Target, the bacterial sulfurtransferase-like selenium metabolism protein YedF: MVMCGTDSLGSGDRELGGKLMTSFLRTLEEMGEELWQLVFVNSGVKLAIETSEVLDDLKRLERNGTTILVCGTCLTHFELLEKKQVGVTTNMLDIVTAMQLADKVINV

Starting nanobody (VHH): EVQLVESGGGQVETGGSLRLSCQASGSISSLRRVAWFRQRPGKEREFVATIKIKKNKLTYGSSVKGRFTISRDNAKSTVYLQMNSLKPEDTAVYYCYAGARRSLSWGQGTQVTVSS

Modelled complex:
Amino acid sequence: MVMCGTDSLGSGDRELGGKLMTSFLRTLEEMGEELWQLVFVNSGVKLAIETSEVLDDLKRLERNGTTILVCGTCLTHFELLEKKQVGVTTNMLDIVTAMQLADKVINV
Amino acid sequence: EVQLVESGGGQVETGGSLRLSCQASGSISSLRRVAWFRQRPGKEREFVATIKIKKNKLTYGSSVKGRFTISRDNAKSTVYLQMNSLKPEDTAVYYCYAGARRSLSWGQGTQVTVSS
């Protein structure tokens, strides 16, 4: 499982962090079947909406077998619930359950 | 969306056995994982057992290992939890969970009560 807590990889420069997150998500395809879950929480949910630069990359991951989980509470907070274009809208119980059942959790 | 219905809960004496059933609304061969969780009185929901469907890999919580067995019947679209050597500490609501490619589902839960 890979968990993205923000739309930026790392803390510091926001523009660089955005570019790094884009590069990271495009590279995840190399994990193949080892990546069966990708989770977005907090501002990370912005990566799953219609205007996201990585939307096509996420759709490819989902088509190729990755389950993408998107925090519904977070989407609602940002007024993005109707703009999500990829993944399953879910809640914290489902996210914590997925973490408990995962062999490894990578938090970025 | 996968629908899950648990059954087989009830009252049993210490040392007894029960078998819980979780029936899915579609083929369980299309699921990635099925799991059992339980919520004991005053406690948070805790992991009991899981089966990774494709690999047929079974994993158990430490408190139930050796006493409980998870299994499946694809023809009946059902996953089972065989509970042997039951203890009062096993008293809980037992929940079935299923993960599929585009859905996550919980059952309604079934009560298990183990009397001393």
């Amino acid at each position: 499982m890979v968990m993205c807590g923000t739309d930026s990889l790392g803390s510091g420069d926001r523009e660089l962090g955005g570019k790094l997150m884009t590069s990271f998500l495009r590279t995840l395809e190399e994990m193949g079947e080892e990546l069966w879950q990708l989770v977005f929480v907090n501002s990370g949910v912005k990566l799953a909406i219609e205007t996201s630069e990585v939307l096509d990359d996420l759709k490819r991951l989902e088509r190729n077998g990755t389950t993408i989980l998107v925090c519904g509470t977070c989407l609602t907070h940002f007024e993005l619930l109707e703009k999500k274009q990829v993944g399953v809208t879910t809640n914290m119980l489902d996210i914590v359950t997925a973490m408990q059942l995962a062999d490894k959790v990578i938090n970025v | 969306e996968v629908q899950l219905v648990e059954s087989g809960g009830g009252q049993v004496e210490t040392g007894g056995s029960l078998r819980l059933s979780c029936q899915a609304s579609g083929s369980i061969s299309s699921l990635r994982r099925v799991a059992w969780f339980r919520q004991r009185p005053g406690k948070e929901r805790e992991f009991v057992a899981t089966i990774k469907i494709k690999k047929n890999k079974l994993t158990y919580g430490s408190s139930v290992k050796g006493r409980f067995t998870i299994s499946r019947d694809n023809a009946k679209s059902t996953v089972y939890l065989q509970m042997n050597s039951l203890k009062p500490e096993d008293t809980a609501v037992y929940y079935c969970y299923a993960g599929a490619r585009r859905s996550l589902s919980w059952g309604q839960g079934t009560q298990v009560t183990v009397s001393s």

The site spans a helical face of the target (L93, D94, T97, L101), neighboring strands (Q37, T67, L69, V88, T90) and loops (E33, W36, G65, D103). At the start, binder F37, F47 and Y97 gather around target L101, while CDR1 reaches W36 and CDR3 runs past T67 toward D94.

Both chains are numbered sequentially, without an antibody scheme. All structures and effects on binding are computed, and none has been tested experimentally. Each variant mutates the parent sequence, the best binder so far.

## Variant 1: R102Y

In CDR3, R102 forms a salt bridge with target E62. The tyrosine variant scores level with the parent sequence and is not kept. Y102 rests against E62, while binder R32 loses its hydrogen bond to target T67. The salt bridge appears replaceable.

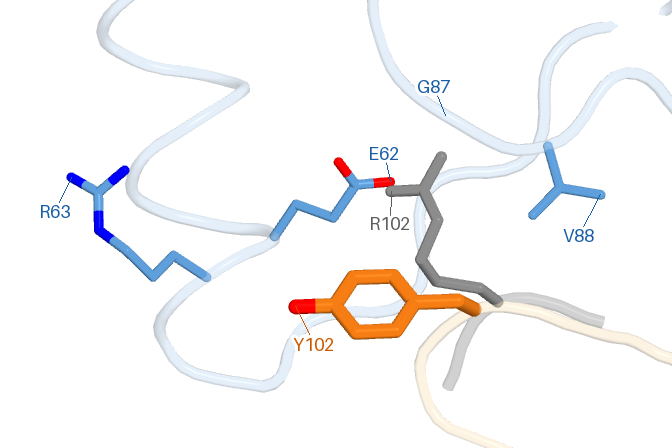
R102Y near target E62, R63, G87 and V88, with the old side chain gray, the new one orange and target residues blue. Each close-up shows one of several predicted models, with close polar atoms joined by dashes; the text counts only contacts that most of the models share.

## Variant 2: Y97R+L104I

In CDR3, Y97 lies against target T97 and L101, and L104 against target L69 and D94. The pair is expected to reduce affinity and is dropped. No reliable binding geometry emerges. A charge beside nonpolar L101 may be costly, but neither mutation is isolated.

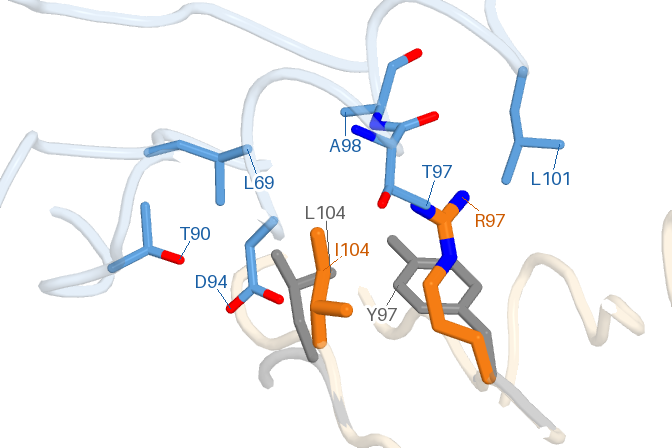
Y97R+L104I overlaid on the parent pose, with target L69, T90, D94, T97, A98 and L101.

## Variant 3: A35V

A35 in CDR1 touches target L101. Valine scores below the parent sequence, so alanine stays. The model cannot place this binder with confidence; a branched side chain may crowd the residues surrounding L101.

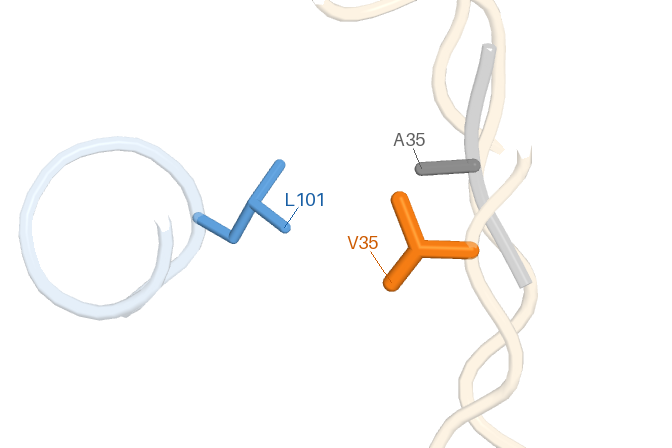
A35V beside target L101.

## Variant 4: S103K

S103 in CDR3 only grazes target V88. Lysine is expected to reduce affinity and is set aside. The resulting pose is uncertain, and the contacts do not explain the loss.

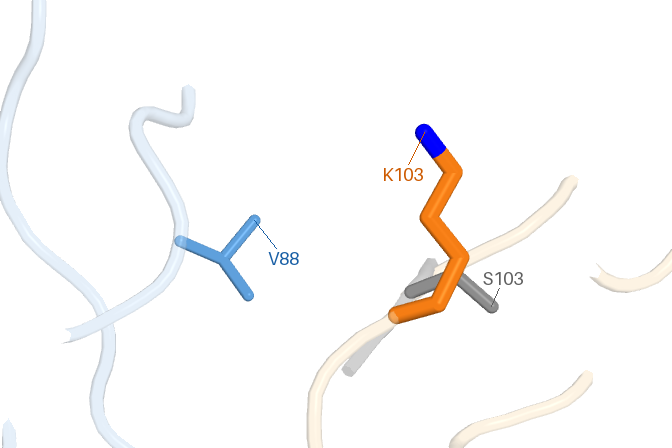
S103K beside target V88.

## Variant 5: N56D+L104M

N56 in CDR2 has no consistent partner, while L104 meets target L69 and D94. Predicted affinity is essentially unchanged, and the parent sequence stands. D56 also finds no partner, and M104 keeps the same neighbors as leucine, suggesting some freedom of shape there.

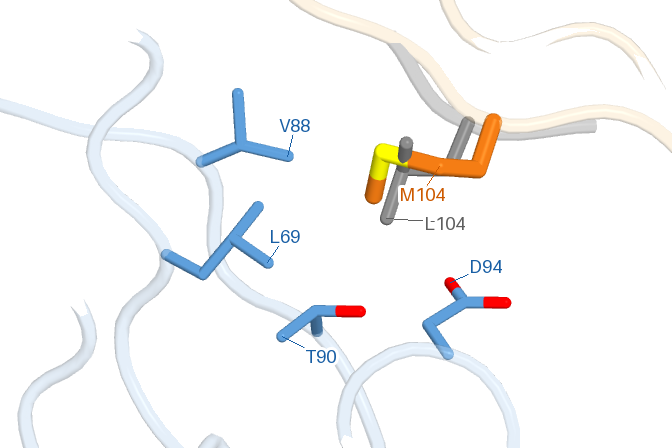
L104M with target L69, V88, T90 and D94.

## Variant 6: A100V

A100 in CDR3 brushes target T67. This variant scores below the parent sequence and is discarded. Its placement is unresolved, so crowding near the target strand is only a possible cause.

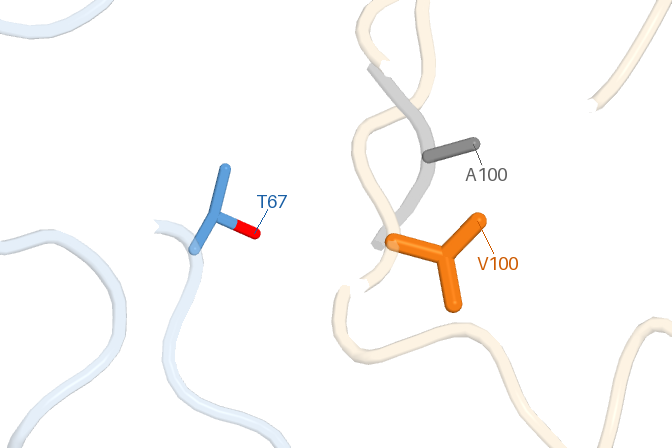
A100V beside target T67.

## Variant 7: R33F

R33 in CDR1 contacts target W36 and L101 and hydrogen-bonds to the L101 backbone. Phenylalanine scores about the same and is not adopted. It keeps both neighbors without the hydrogen bond, while binder A35 loses contact with L101. A positive charge seems unnecessary here.

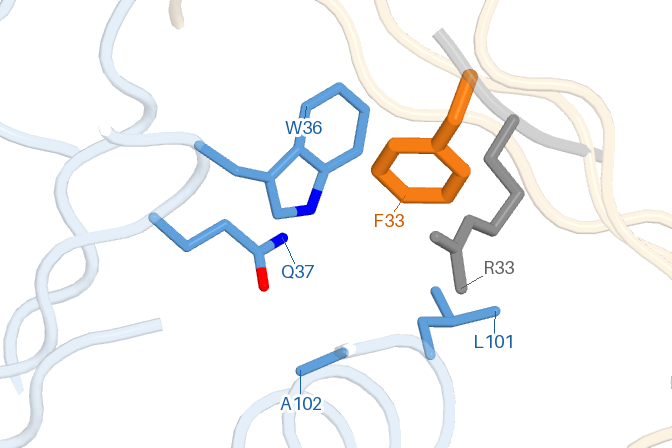
R33F with target W36, Q37, L101 and A102.

## Variant 8: R32S+Y97L

R32 in CDR1 hydrogen-bonds to target T67 and the backbones of W36 and G65; Y97 covers target T97 and L101. Together the mutations are expected to reduce affinity, and neither is kept. No dependable pose results. Either shorter side chain could fall short of its partners.

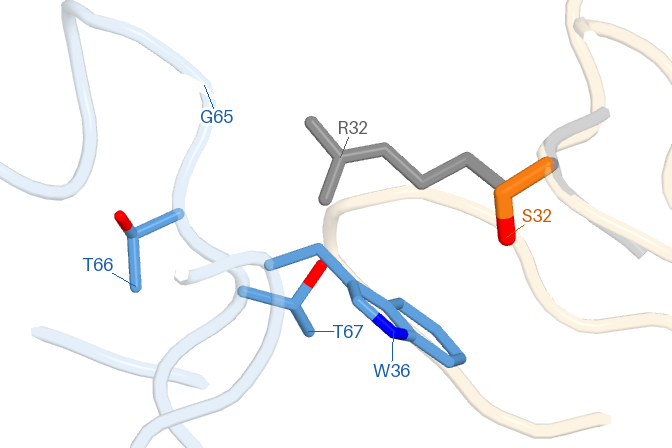
R32S overlaid on the parent pose, with target W36, G65, T66 and T67.

## Variant 9: R33E+G99L

R33 sits against target W36 and L101, whereas G99 in CDR3 makes no lasting contact. The variant scores above the parent sequence and replaces it. Binder E33 retains only the side-chain contact with L101, L99 reaches target Q37 and T67, and binder K52 gains a hydrogen bond to the L101 backbone. Leucine plausibly fills space left empty by glycine, though the gain belongs to the pair.

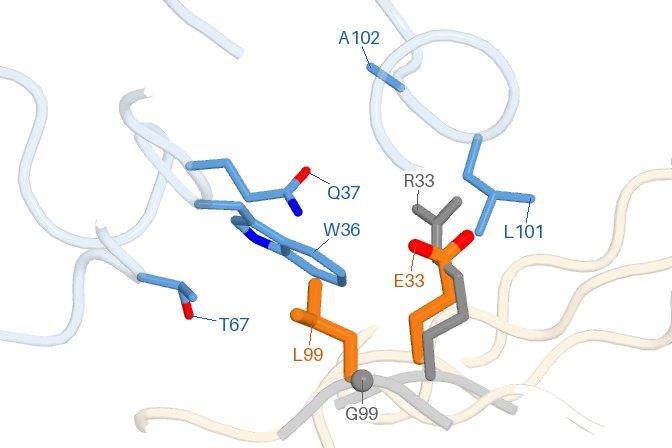
R33E+G99L with target W36, Q37, T67, L101 and A102.

## Variant 10: R32S

In the new parent sequence, R32 lies along target W36 and G65 and hydrogen-bonds to both backbones. Serine scores far below it, so arginine stays. The binder has no well-defined pose, which suggests that arginine's reach and hydrogen-bond donors help anchor CDR1.

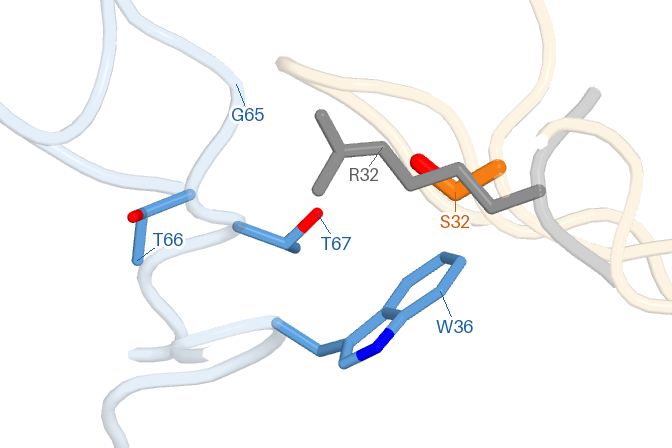
R32S with target W36, G65, T66 and T67.

## Variant 11: E33Q+R102G

Binder E33 touches target L101, and R102 pairs with target E62. These mutations are expected to enhance affinity greatly, and both are carried forward. Q33 contacts target W36 as well as L101, and the G102 backbone hydrogen-bonds to target T67.

Elsewhere, binder R32 gains a salt bridge to target E33 as binder K54 loses one, and binder R45 and L99 reach target L93 and W36, respectively. R32 no longer leans on target G65, and K52 loses its bond to L101. Glycine may let CDR3 settle against the strand, but glutamine could also contribute.

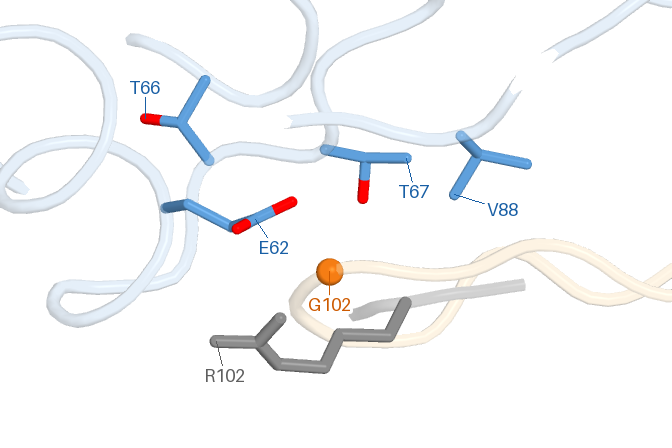
R102G with target E62, T66, T67 and V88.

## Variant 12: G102E

G102 holds target T67 through its backbone. With glutamate, the variant falls far below the parent sequence and is dropped. E102 only skims target E62, T67 and V88. Binder R32 and R101 lose their salt bridges to target E33, and binder S103 its bond to T67, although R32 and R101 each gain a hydrogen bond. Lost backbone flexibility or repulsion from E62 may shift the loop.

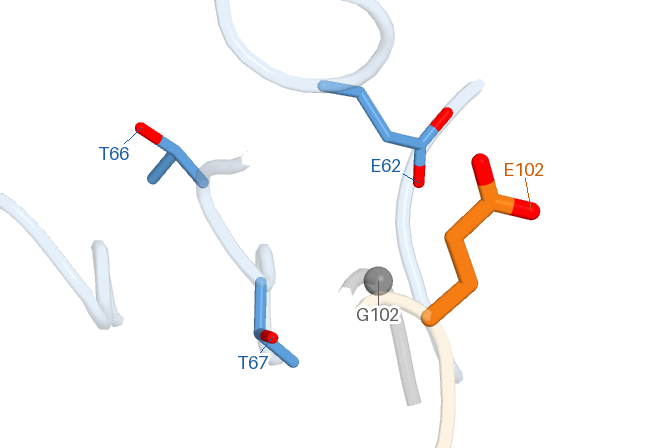
G102E with target E62, T66 and T67.

## Variant 13: A100V+R101Y

The A100 backbone now hydrogen-bonds to target T67, while R101 pairs with target E33 and touches G65. A large reduction in affinity is expected, and the parent sequence is retained. V100 keeps the backbone bond and Y101 the G65 contact, but target E33 loses both arginine partners and gains only binder K54. That exchange may be costly, though A100V was already unfavorable alone.

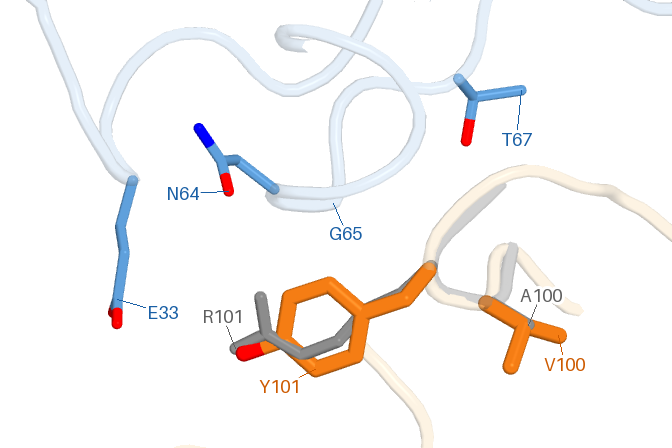
A100V+R101Y with target E33, N64, G65 and T67.

## Variant 14: R32S+Y97W

R32 engages target E33, W36 and the G65 backbone; Y97 rests on target T97 and L101. The combination scores far below the parent sequence and is not kept. W97 preserves the helix contacts, but S32 merely grazes target L35. Both salt bridges to target E33 disappear, as does the bond from binder A100 to T67. Given variant 10, R32S could explain the loss, leaving tryptophan's effect unknown.

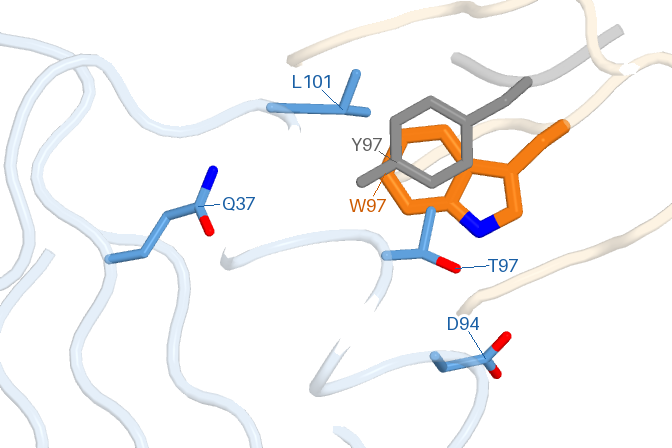
Y97W with target Q37, D94, T97 and L101.

## Variant 15: R32I+L99E

R32 bridges target E33, W36 and G65, and L99 lies against target W36, Q37 and T67. The pair is expected to reduce affinity sharply and is discarded. I32 makes only a glancing contact with T67. E99 stays beside W36 and hydrogen-bonds to Q37 and T67, but binder Q33 and K52 lose W36. The new bonds, and a salt bridge from binder K57 to target D103, apparently cannot make up for removing arginine and leucine together.

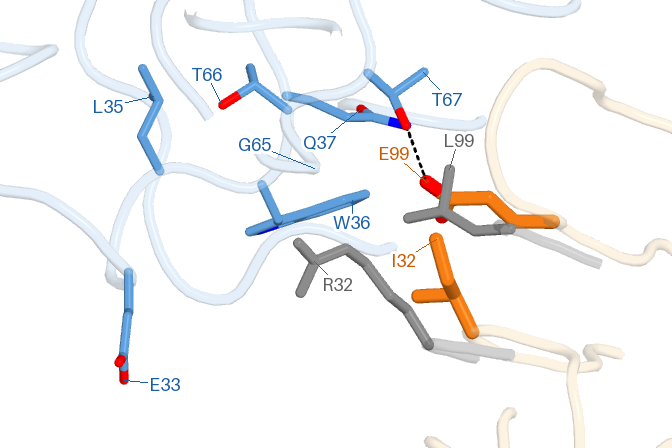
R32I+L99E with target E33, L35, W36, Q37, G65, T66 and T67.

## Variant 16: L104Y

L104 contacts target L69 and D94. Tyrosine scores above the parent sequence and is adopted. Y104 keeps both neighbors, extends to target T90, and hydrogen-bonds to T90 and D94, while binder W106 loses contact with target L93. A ring tipped with a hydroxyl probably suits this mixed nonpolar and polar patch better than leucine or methionine.

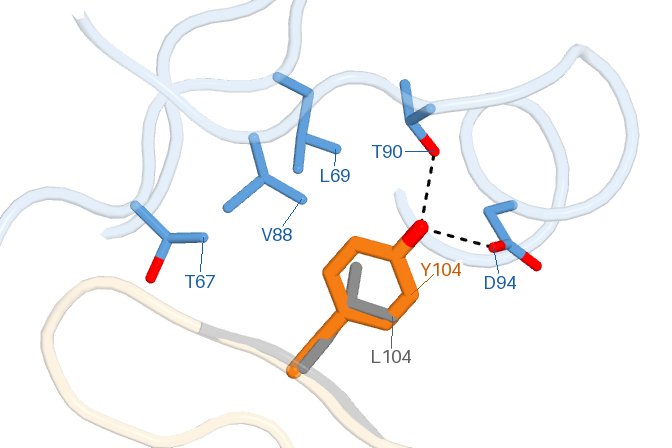
L104Y with target T67, L69, V88, T90 and D94.

## Final design

Best sequence overall: EVQLVESGGGQVETGGSLRLSCQASGSISSLRQVAWFRQRPGKEREFVATIKIKKNKLTYGSSVKGRFTISRDNAKSTVYLQMNSLKPEDTAVYYCYALARGSYSWGQGTQVTVSS

Variant 16 carries R33Q+G99L+R102G+L104Y relative to the starting nanobody and scores far above it, with a confidently modeled interface.

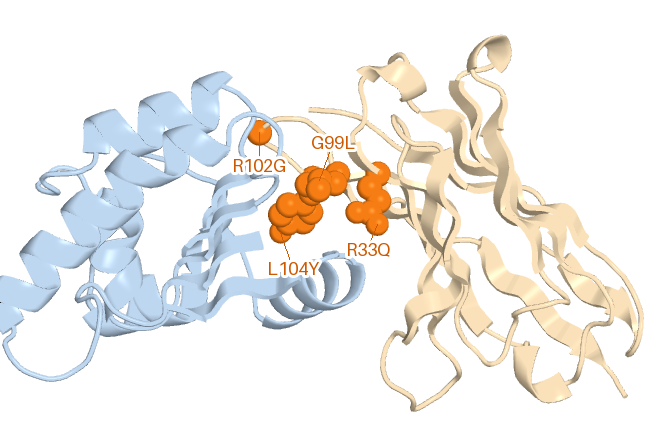
The final complex, with the target pale blue, the binder pale orange and the side chains of R33Q+G99L+R102G+L104Y as orange spheres.

## What the predictions favor

On the helical face, the predictions favor nonpolar cover for target T97 and L101, supplied by aromatic binder residues F37, F47 and Y97 alongside a small A35. Next to it, binder Y104 and W106 offer rings that also hydrogen-bond to target D94.

At the target loops, they favor long, positive side chains: binder R32 and R101 for target E33, and binder K52 for target D103. R32 has the strongest support, since every variant replacing it scores lower. Binder position 33 is more tolerant and ends as a neutral glutamine against target W36 and L101.

Along the strands, they favor leucine at binder position 99, with small A100, G102 and S103 hydrogen-bonding through their backbones to target T67.

The single mutations to avoid are R32S, A35V, A100V, G102E and S103K. Replacing R101, removing the ring at binder position 97 or putting a negative charge at 99 also looks risky for predicted affinity, though that evidence comes only from paired mutations.